Q: The target is large ribosomal subunit protein eL20 from a Candidatus Bathyarchaeota archaeon: MPWLIDMNIHLYTVKGKLRTGRQIISFRKIIPGTKIGDVIEKVYCELGSRHKVKRRQIIIEEIAEKML

The starting nanobody, numbered sequentially, is: QVQLVESGGGLVQAGGSLRLSCAASGRGFSSYNMGWFRQAPGKEREIVGAISYDGRIKYYADSVRGRVTISRDYAQNTVYLQMNSLKPEDTAVYYCAADRSRSFGDANDEGAYNYWGQGTQVTVSS

Predicted starting complex, target first:
């Protein structure tokens, strides 16, 4: 995505866990964003919708910036 | 309201390891997001990593990813930066900073941090 390079948008690797029923599933997502806060919200929205879980079931543990 | 003192800096060989400490005094350590920043000569100060007030979320800058670990000890009111596989480009003054926010959303922005230490010099020789 060439436009990401020109707009101070960075890729972030977000790691954590999903609590779904009695299971805990690890996740790793790469999310574009300009601020950590936006990336955190995107992770909550994406995983909440995909896995039908609430925000309290999504545990974000590590965020790392990734250069393109 | 909080005072920060960094320690553990020094001269180290490339490939070596160093552990920095940031001792916090004053009230409310458990309410602060904590960050580590660094400034090399002639460069702007940059984020190295951050840890949320409750210790659950950690952030690492790309330049140090996989080589550093940030942690905090609530009994000693101290934040640590473990640096491994050090490179000459890691040479800088390292600063500890505190942000009294429950949001981690601006944790990589130095403007979010209201309290700063005086810094500790890390020099990595080749």
């Amino acid at each position: 995505m060439p436009w990401l390079i020109d707009m101070n948008i960075h890729l972030y690797t977000v790691k954590g866990k999903l609590r779904t029923g009695r299971q805990i599933i690890s996740f790793r997502k790469i999310i574009p964003g300009t601020k950590i806060g936006d990336v955190i919200e995107k992770v909550y929205c994406e995983l909440g919708s995909r896995h039908k879980v609430k925000r309290r079931q999504i545990i974000i543990e590590e965020i790392a910036e990734k250069m393109l | 309201q909080v005072q920060l003192v960094e320690s553990g800096g020094g001269l180290v060989q490339a490939g070596g390891s160093l552990r920095l400490s940031c001792a916090a005094s004053g009230r409310g350590f458990s309410s602060y997001n904590m960050g580590w920043f660094r400034q090399a000569p002639g460069k702007e100060r940059e984020i190295v990593g951050a840890i949320s007030y409750d210790g659950r979320i950690k952030y690492y800058a790309d330049s140090v990813r996989g080589r550093v670990t940030i942690s905090r000890d609530y009994a000693q009111n101290t934040v640590y930066l473990q640096m491994n596989s050090l490179k000459p480009e890691d040479t800088a003054v390292y600063y500890c900073a505190a942000d009294r926010s429950r949001s981690f959303g601006d944790a990589n922005d130095e403007g979010a941090y209201n309290y700063w230490g005086q810094g500790t010099q890390v020099t990595v020789s080749s």

A: All structures and outcomes here come from computation, not from measurement.

Q: The first step pairs R56L in CDR2 with F104T in CDR3. Arg56 grazes the target's Ile60 and Glu61, and Phe104 its Ile36. Would the variant be preferred over the start?

A: No, the start is predicted to bind far better. The variant has no reliable pose, which such light contacts don't explain.

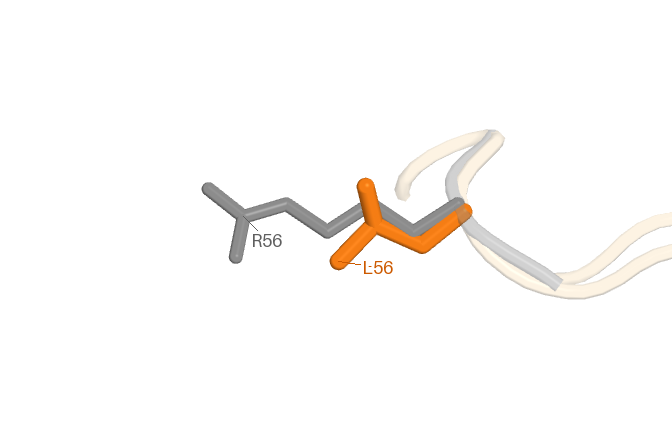
R56L overlaid on the earlier pose, with the old side chain gray, the new one orange, and no target residue (blue in other close-ups) near enough to draw. Only one of the repeated predictions is pictured each time, with dashes for its possible hydrogen bonds; only those that persist from model to model count as bonds in the text.

Q: Next come Y59H and A107N. Tyr59 in CDR2 lies against the target's Tyr12, Ile36, Ile63 and Glu65, hydrogen-bonding to the last, while Ala107 in CDR3 brushes Ile36. Are they worth keeping?

A: No, predicted binding declines sharply, and the pose is uncertain. Histidine may cover that largely nonpolar patch poorly, though either mutation could be responsible.

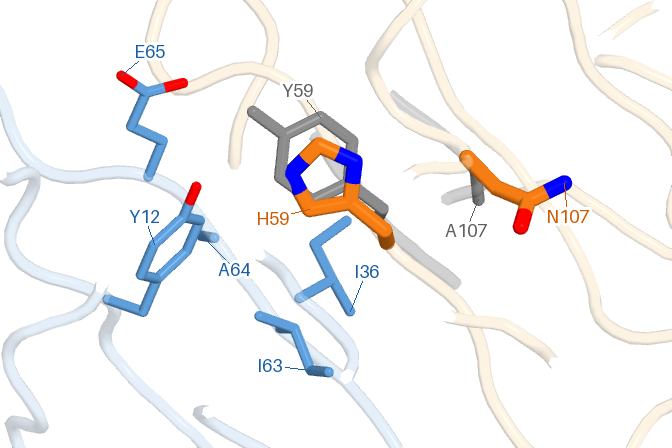
Y59H and A107N with target Tyr12, Ile36, Ile63, Ala64 and Glu65.

Q: Asp106 in CDR3 forms a salt bridge with the target's Lys35. How would you classify binding with D106N plus A107R, beside target Ile36?

A: Greatly decreased in the prediction, with no trustworthy pose. Removing a negative charge and adding a positive one near Lys35 is plausibly unfavorable.

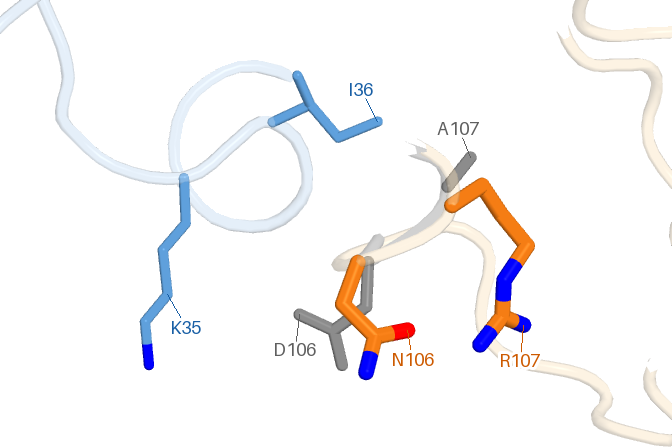
D106N and A107R with target Lys35 and Ile36.

Q: Are R56Y and Y59Q likely to be harmful? They replace the lightly engaged arginine and the tyrosine on the target's Tyr12 patch.

A: Yes, they are predicted to be very harmful, and the binder cannot be placed reliably. Glutamine can hydrogen-bond but lacks a ring's broad face, which may matter here.

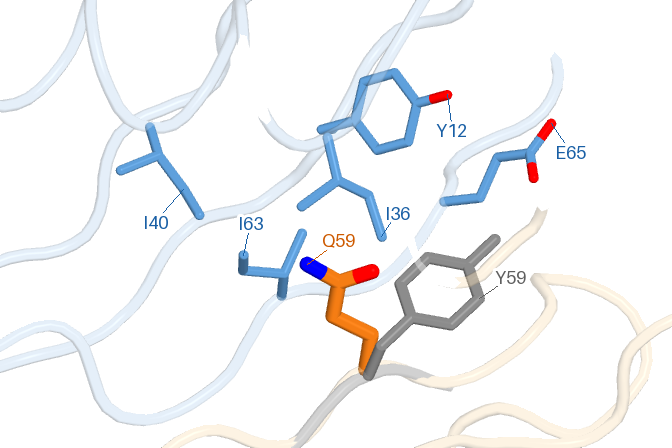
Y59Q overlaid on the earlier pose, with target Tyr12, Ile36, Ile40, Ile63 and Glu65.

Q: Ile57 in CDR2 rests on the target's Ile60 and Ile63. Would I57L with Y59E, again at the Tyr12 patch, beat the start?

A: No, the start is predicted to bind much better, and no clear pose emerges. Glutamate would bring charge to nonpolar residues and might repel target Glu65; the leucine's share is unknown.

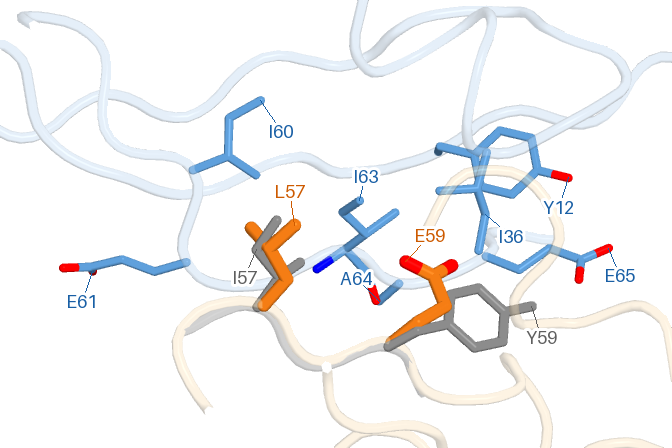
Y59E and I57L overlaid on the earlier pose, with target Tyr12, Ile36, Ile60, Glu61, Ile63, Ala64 and Glu65.

Q: D106E lengthens the partner of target Lys35, and A107L enlarges the residue skimming Ile36. Are these worth adopting?

A: No, computed binding falls steeply, without a dependable pose. The charge is preserved, so added length or bulk may be the problem.

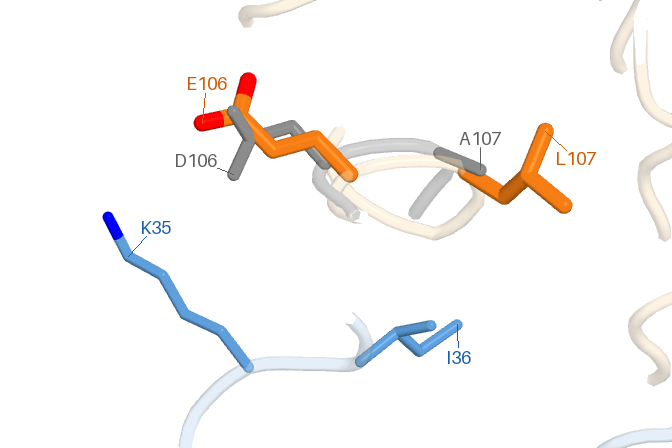
D106E and A107L with target Lys35 and Ile36.

Q: Asn108 in CDR3 leans on the target's Ile36. What is the effect of N108R together with Y59L at the Tyr12 patch?

A: A large predicted decrease. Arg108 keeps the Ile36 contact and forms a salt bridge with target Glu65, but Leu59 reaches only Ile36 and Ile63. The binder's Arg65 also loses its hydrogen bond to target Thr13. The new bridge apparently cannot offset these losses.

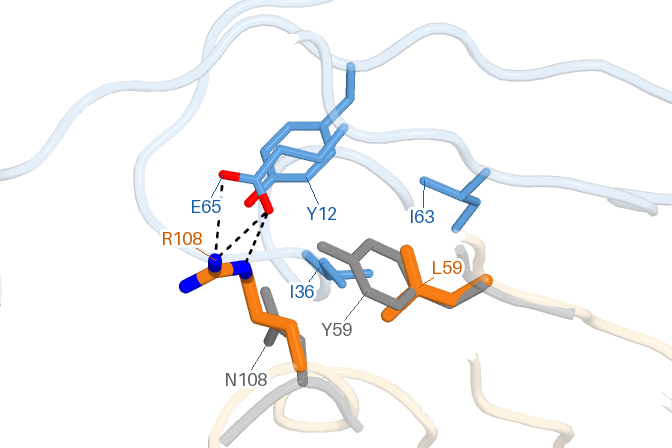
Y59L and N108R with target Tyr12, Ile36, Ile63 and Glu65.

Q: Lys58 in CDR2 makes backbone hydrogen bonds with the target's Glu61 and Ile63, as Gly105 in CDR3 does with Ile36 and Gly37. Would K58L and G105L hurt?

A: Yes, severely, by prediction, and the pose is unresolved. Leucine could in principle keep such bonds, but glycine may allow a closer approach or a special loop shape.

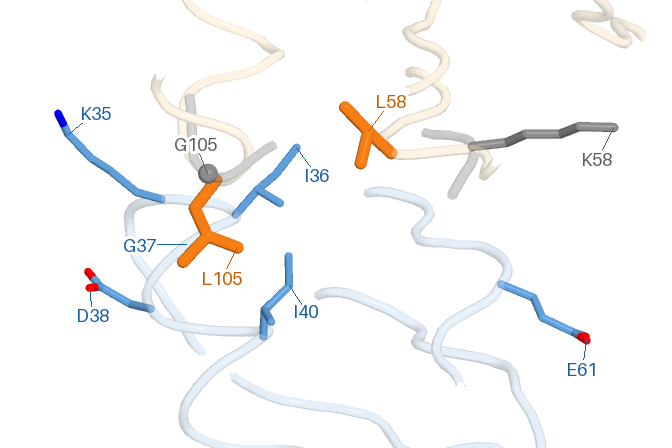
G105L and K58L overlaid on the earlier pose, with target Lys35, Ile36, Gly37, Asp38, Ile40 and Glu61.

Q: G105V and N108W alter that backbone-bonding glycine and the asparagine against target Ile36. Is this variant preferable?

A: No, the start is expected to bind far better. With no credible pose to inspect, crowding around Ile36 is only a guess.

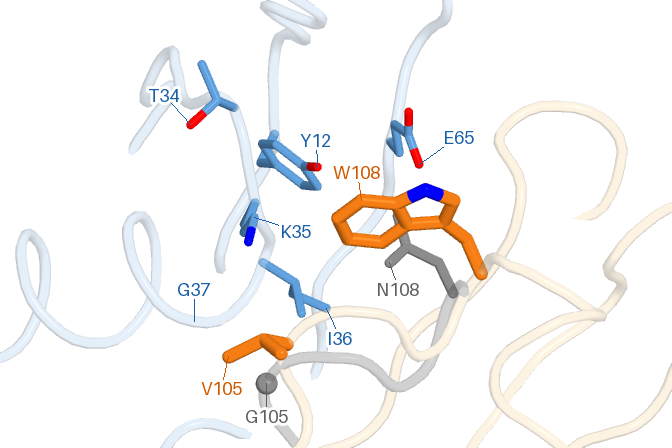
N108W and G105V with target Tyr12, Thr34, Lys35, Ile36, Gly37 and Glu65.

Q: Is N108E alone worth keeping, in place of the asparagine on target Ile36?

A: Yes, predicted binding improves, and this becomes the current lead. Glu108 still touches Ile36 and adds hydrogen bonds to its backbone and to target Tyr12. These seem to outweigh the nearby negative charge of target Glu65 and two losses: binder Gly105's bond to Ile36, and binder Arg65's packing against Thr13.

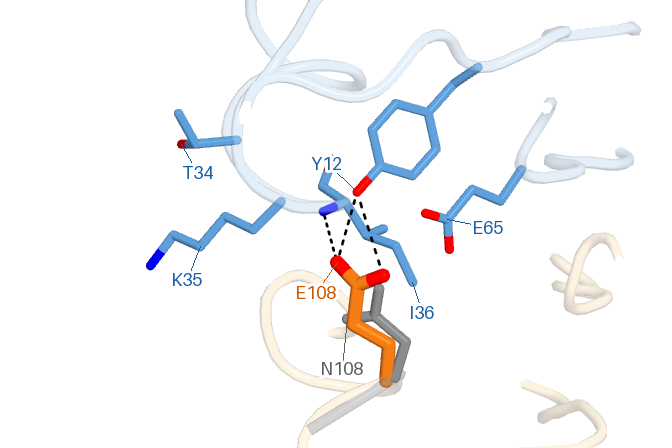
N108E with target Tyr12, Thr34, Lys35, Ile36 and Glu65.

Q: In the current lead, Gly105 bonds only to target Gly37, and Arg56 grazes Ile60 and Glu61. How do R56K and G105K affect binding?

A: It is predicted to decrease. Both lysines keep those contacts and Glu108 gains one with target Lys35, but the binder's Asp62 loses a hydrogen bond to the backbone of target Met67. Replacing glycine may subtly shift the fit.

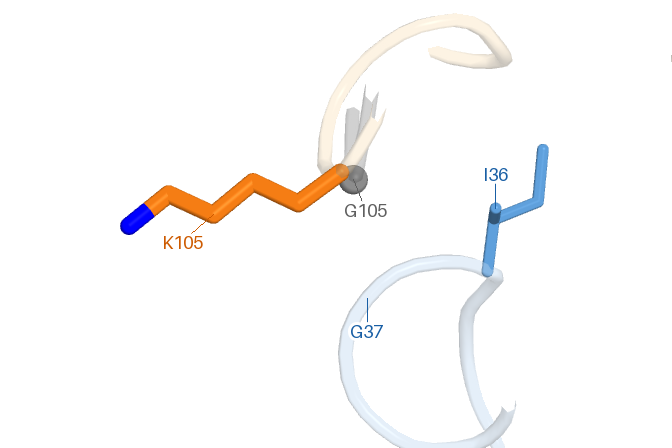
G105K with target Ile36 and Gly37.

Q: Is G105M alone harmful at that backbone contact with target Gly37?

A: Yes, the predicted harm is large, and no firm pose remains. This isolates the glycine, suggesting that its small size or backbone freedom matters.

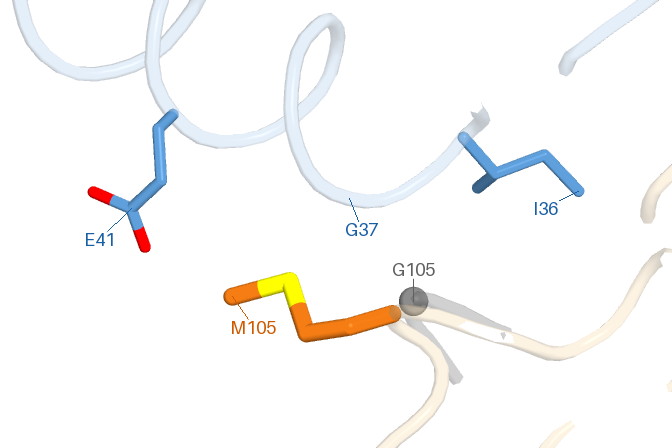
G105M with target Ile36, Gly37 and Glu41.

Q: Would Y59I alone be favored, replacing the ring against the target's Tyr12, Ile36, Ile63 and Glu65?

A: No, the current lead is predicted to bind far better, and the variant's placement is uncertain. Being hydrophobic seems insufficient; a short, branched side chain probably cannot span the patch.

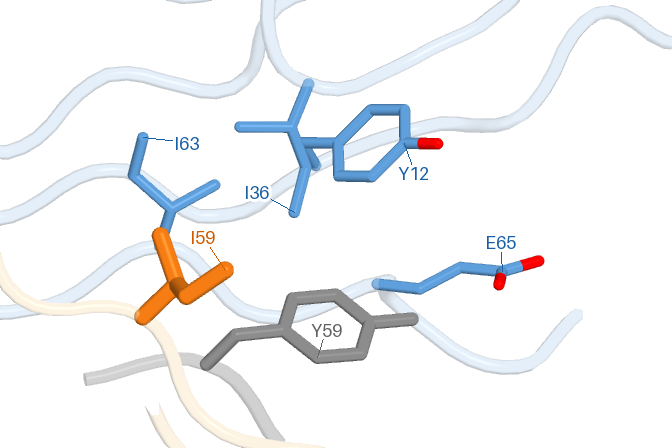
Y59I with target Tyr12, Ile36, Ile63 and Glu65.

Q: Should D106Y be adopted, changing the aspartate paired with target Lys35?

A: No, modelled binding declines. Tyr106 lies against Lys35, but that contact appears to be worth less than the salt bridge.

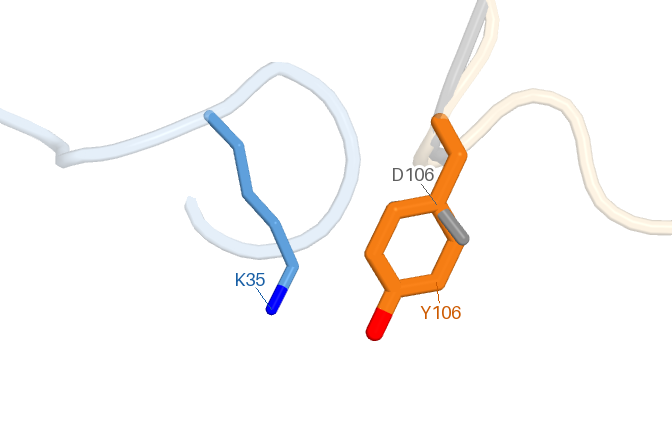
D106Y with target Lys35.

Q: How would you classify F104W with G105R, where phenylalanine brushes target Ile36 and glycine bonds to Gly37?

A: Predicted binding is greatly decreased, with no convincing pose. Losing the glycine could be enough, so the tryptophan can't be judged separately.

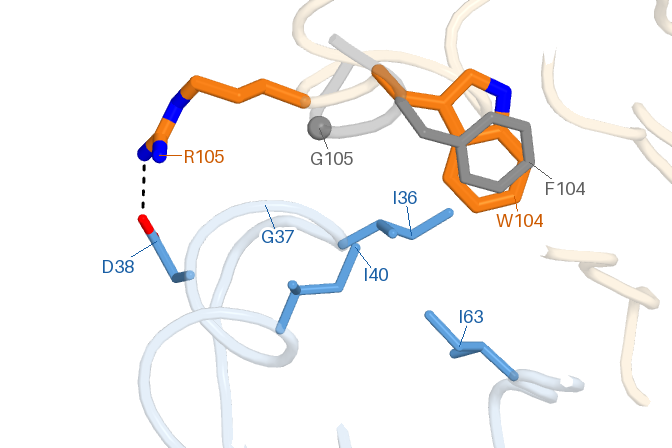
G105R and F104W with target Ile36, Gly37, Asp38, Ile40 and Ile63.

Q: Are K58R and F104V harmful? Lys58 pairs with the backbone of target Glu61 and Ile63, and Phe104 skims Ile36.

A: Yes, they are predicted to weaken binding. Arg58 keeps the pairing and adds a hydrogen bond to Glu61's backbone, while Val104 lightly touches Ile36 and Ile40. These contacts don't explain the decline.

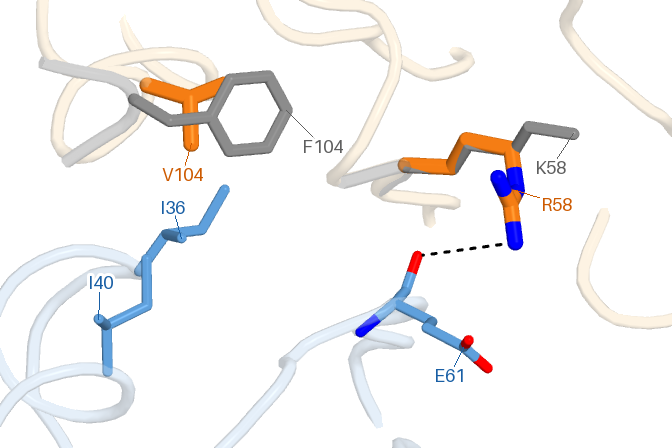
K58R and F104V with target Ile36, Ile40 and Glu61.

Q: Y59F changes the tyrosine that covers the Tyr12 patch and hydrogen-bonds to target Glu65, and F104I the ring skimming Ile36. Would this variant be preferred?

A: Yes, it is predicted to bind better and becomes the current lead, retaining N108E. Phe59 loses the hydrogen bond but covers the same target residues, and Ile104 grazes Ile36 and Ile40. The ring seems to matter more than its hydroxyl, though neither mutation can be credited alone.

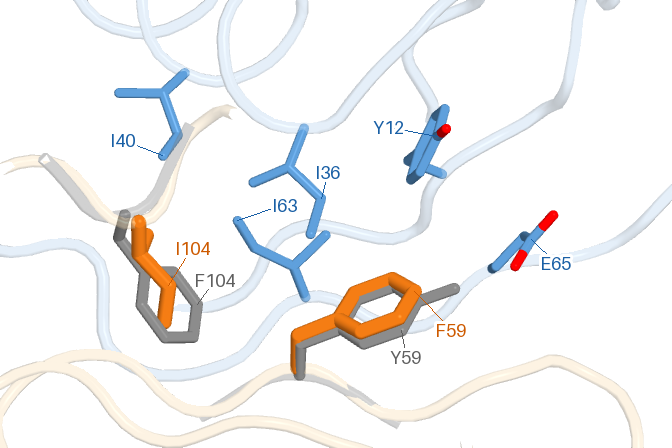
Y59F and F104I with target Tyr12, Ile36, Ile40, Ile63 and Glu65.

Q: Are F59R and D106W worth keeping, in place of the ring on the Tyr12 patch and the salt bridge to target Lys35?

A: No, predicted binding drops sharply, and the pose is unreliable. Giving up both the aromatic cover and the charge pair probably costs too much.

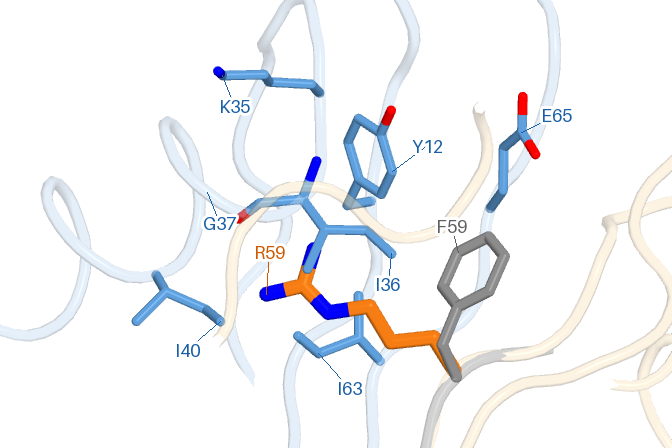
F59R overlaid on the earlier pose, with target Tyr12, Lys35, Ile36, Gly37, Ile40, Ile63 and Glu65.

Q: Which design is best overall?

A: The one carrying Y59F, F104I and N108E. It is predicted to bind far better than the start, with moderate confidence in its interface: QVQLVESGGGLVQAGGSLRLSCAASGRGFSSYNMGWFRQAPGKEREIVGAISYDGRIKFYADSVRGRVTISRDYAQNTVYLQMNSLKPEDTAVYYCAADRSRSIGDAEDEGAYNYWGQGTQVTVSS

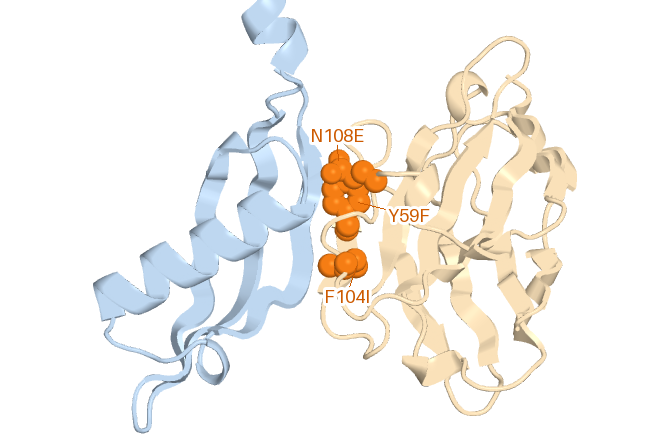
The final complex, with the target pale blue, the binder pale orange, and side chains that differ from the start as orange spheres.

Q: What does this target want from a binder?

A: The predictions favor backbone pairing of binder Lys58 and Tyr60 with the target's strand from Glu61 to Glu65. Alongside it, binder Ile57 rests on Ile60 and Ile63, and the framework's Asp62 and Arg65 touch the target between Ala64 and Met67. Binder position 59 does best with a six-membered aromatic ring across the target's Tyr12, Ile36, Ile63 and Glu65.

In CDR3, the predictions favor glycine at 105 against target Gly37, aspartate at 106 for Lys35, and glutamate at 108 to hydrogen-bond with Tyr12 and the backbone of Ile36. Isoleucine is accommodated at 104, though its own contribution is unknown. They argue against aliphatic or strongly polar residues at 59, a side chain at 105, and losing the charge at 106. Larger residues at 107 also fare badly, but only in pairs, so that warning is less certain.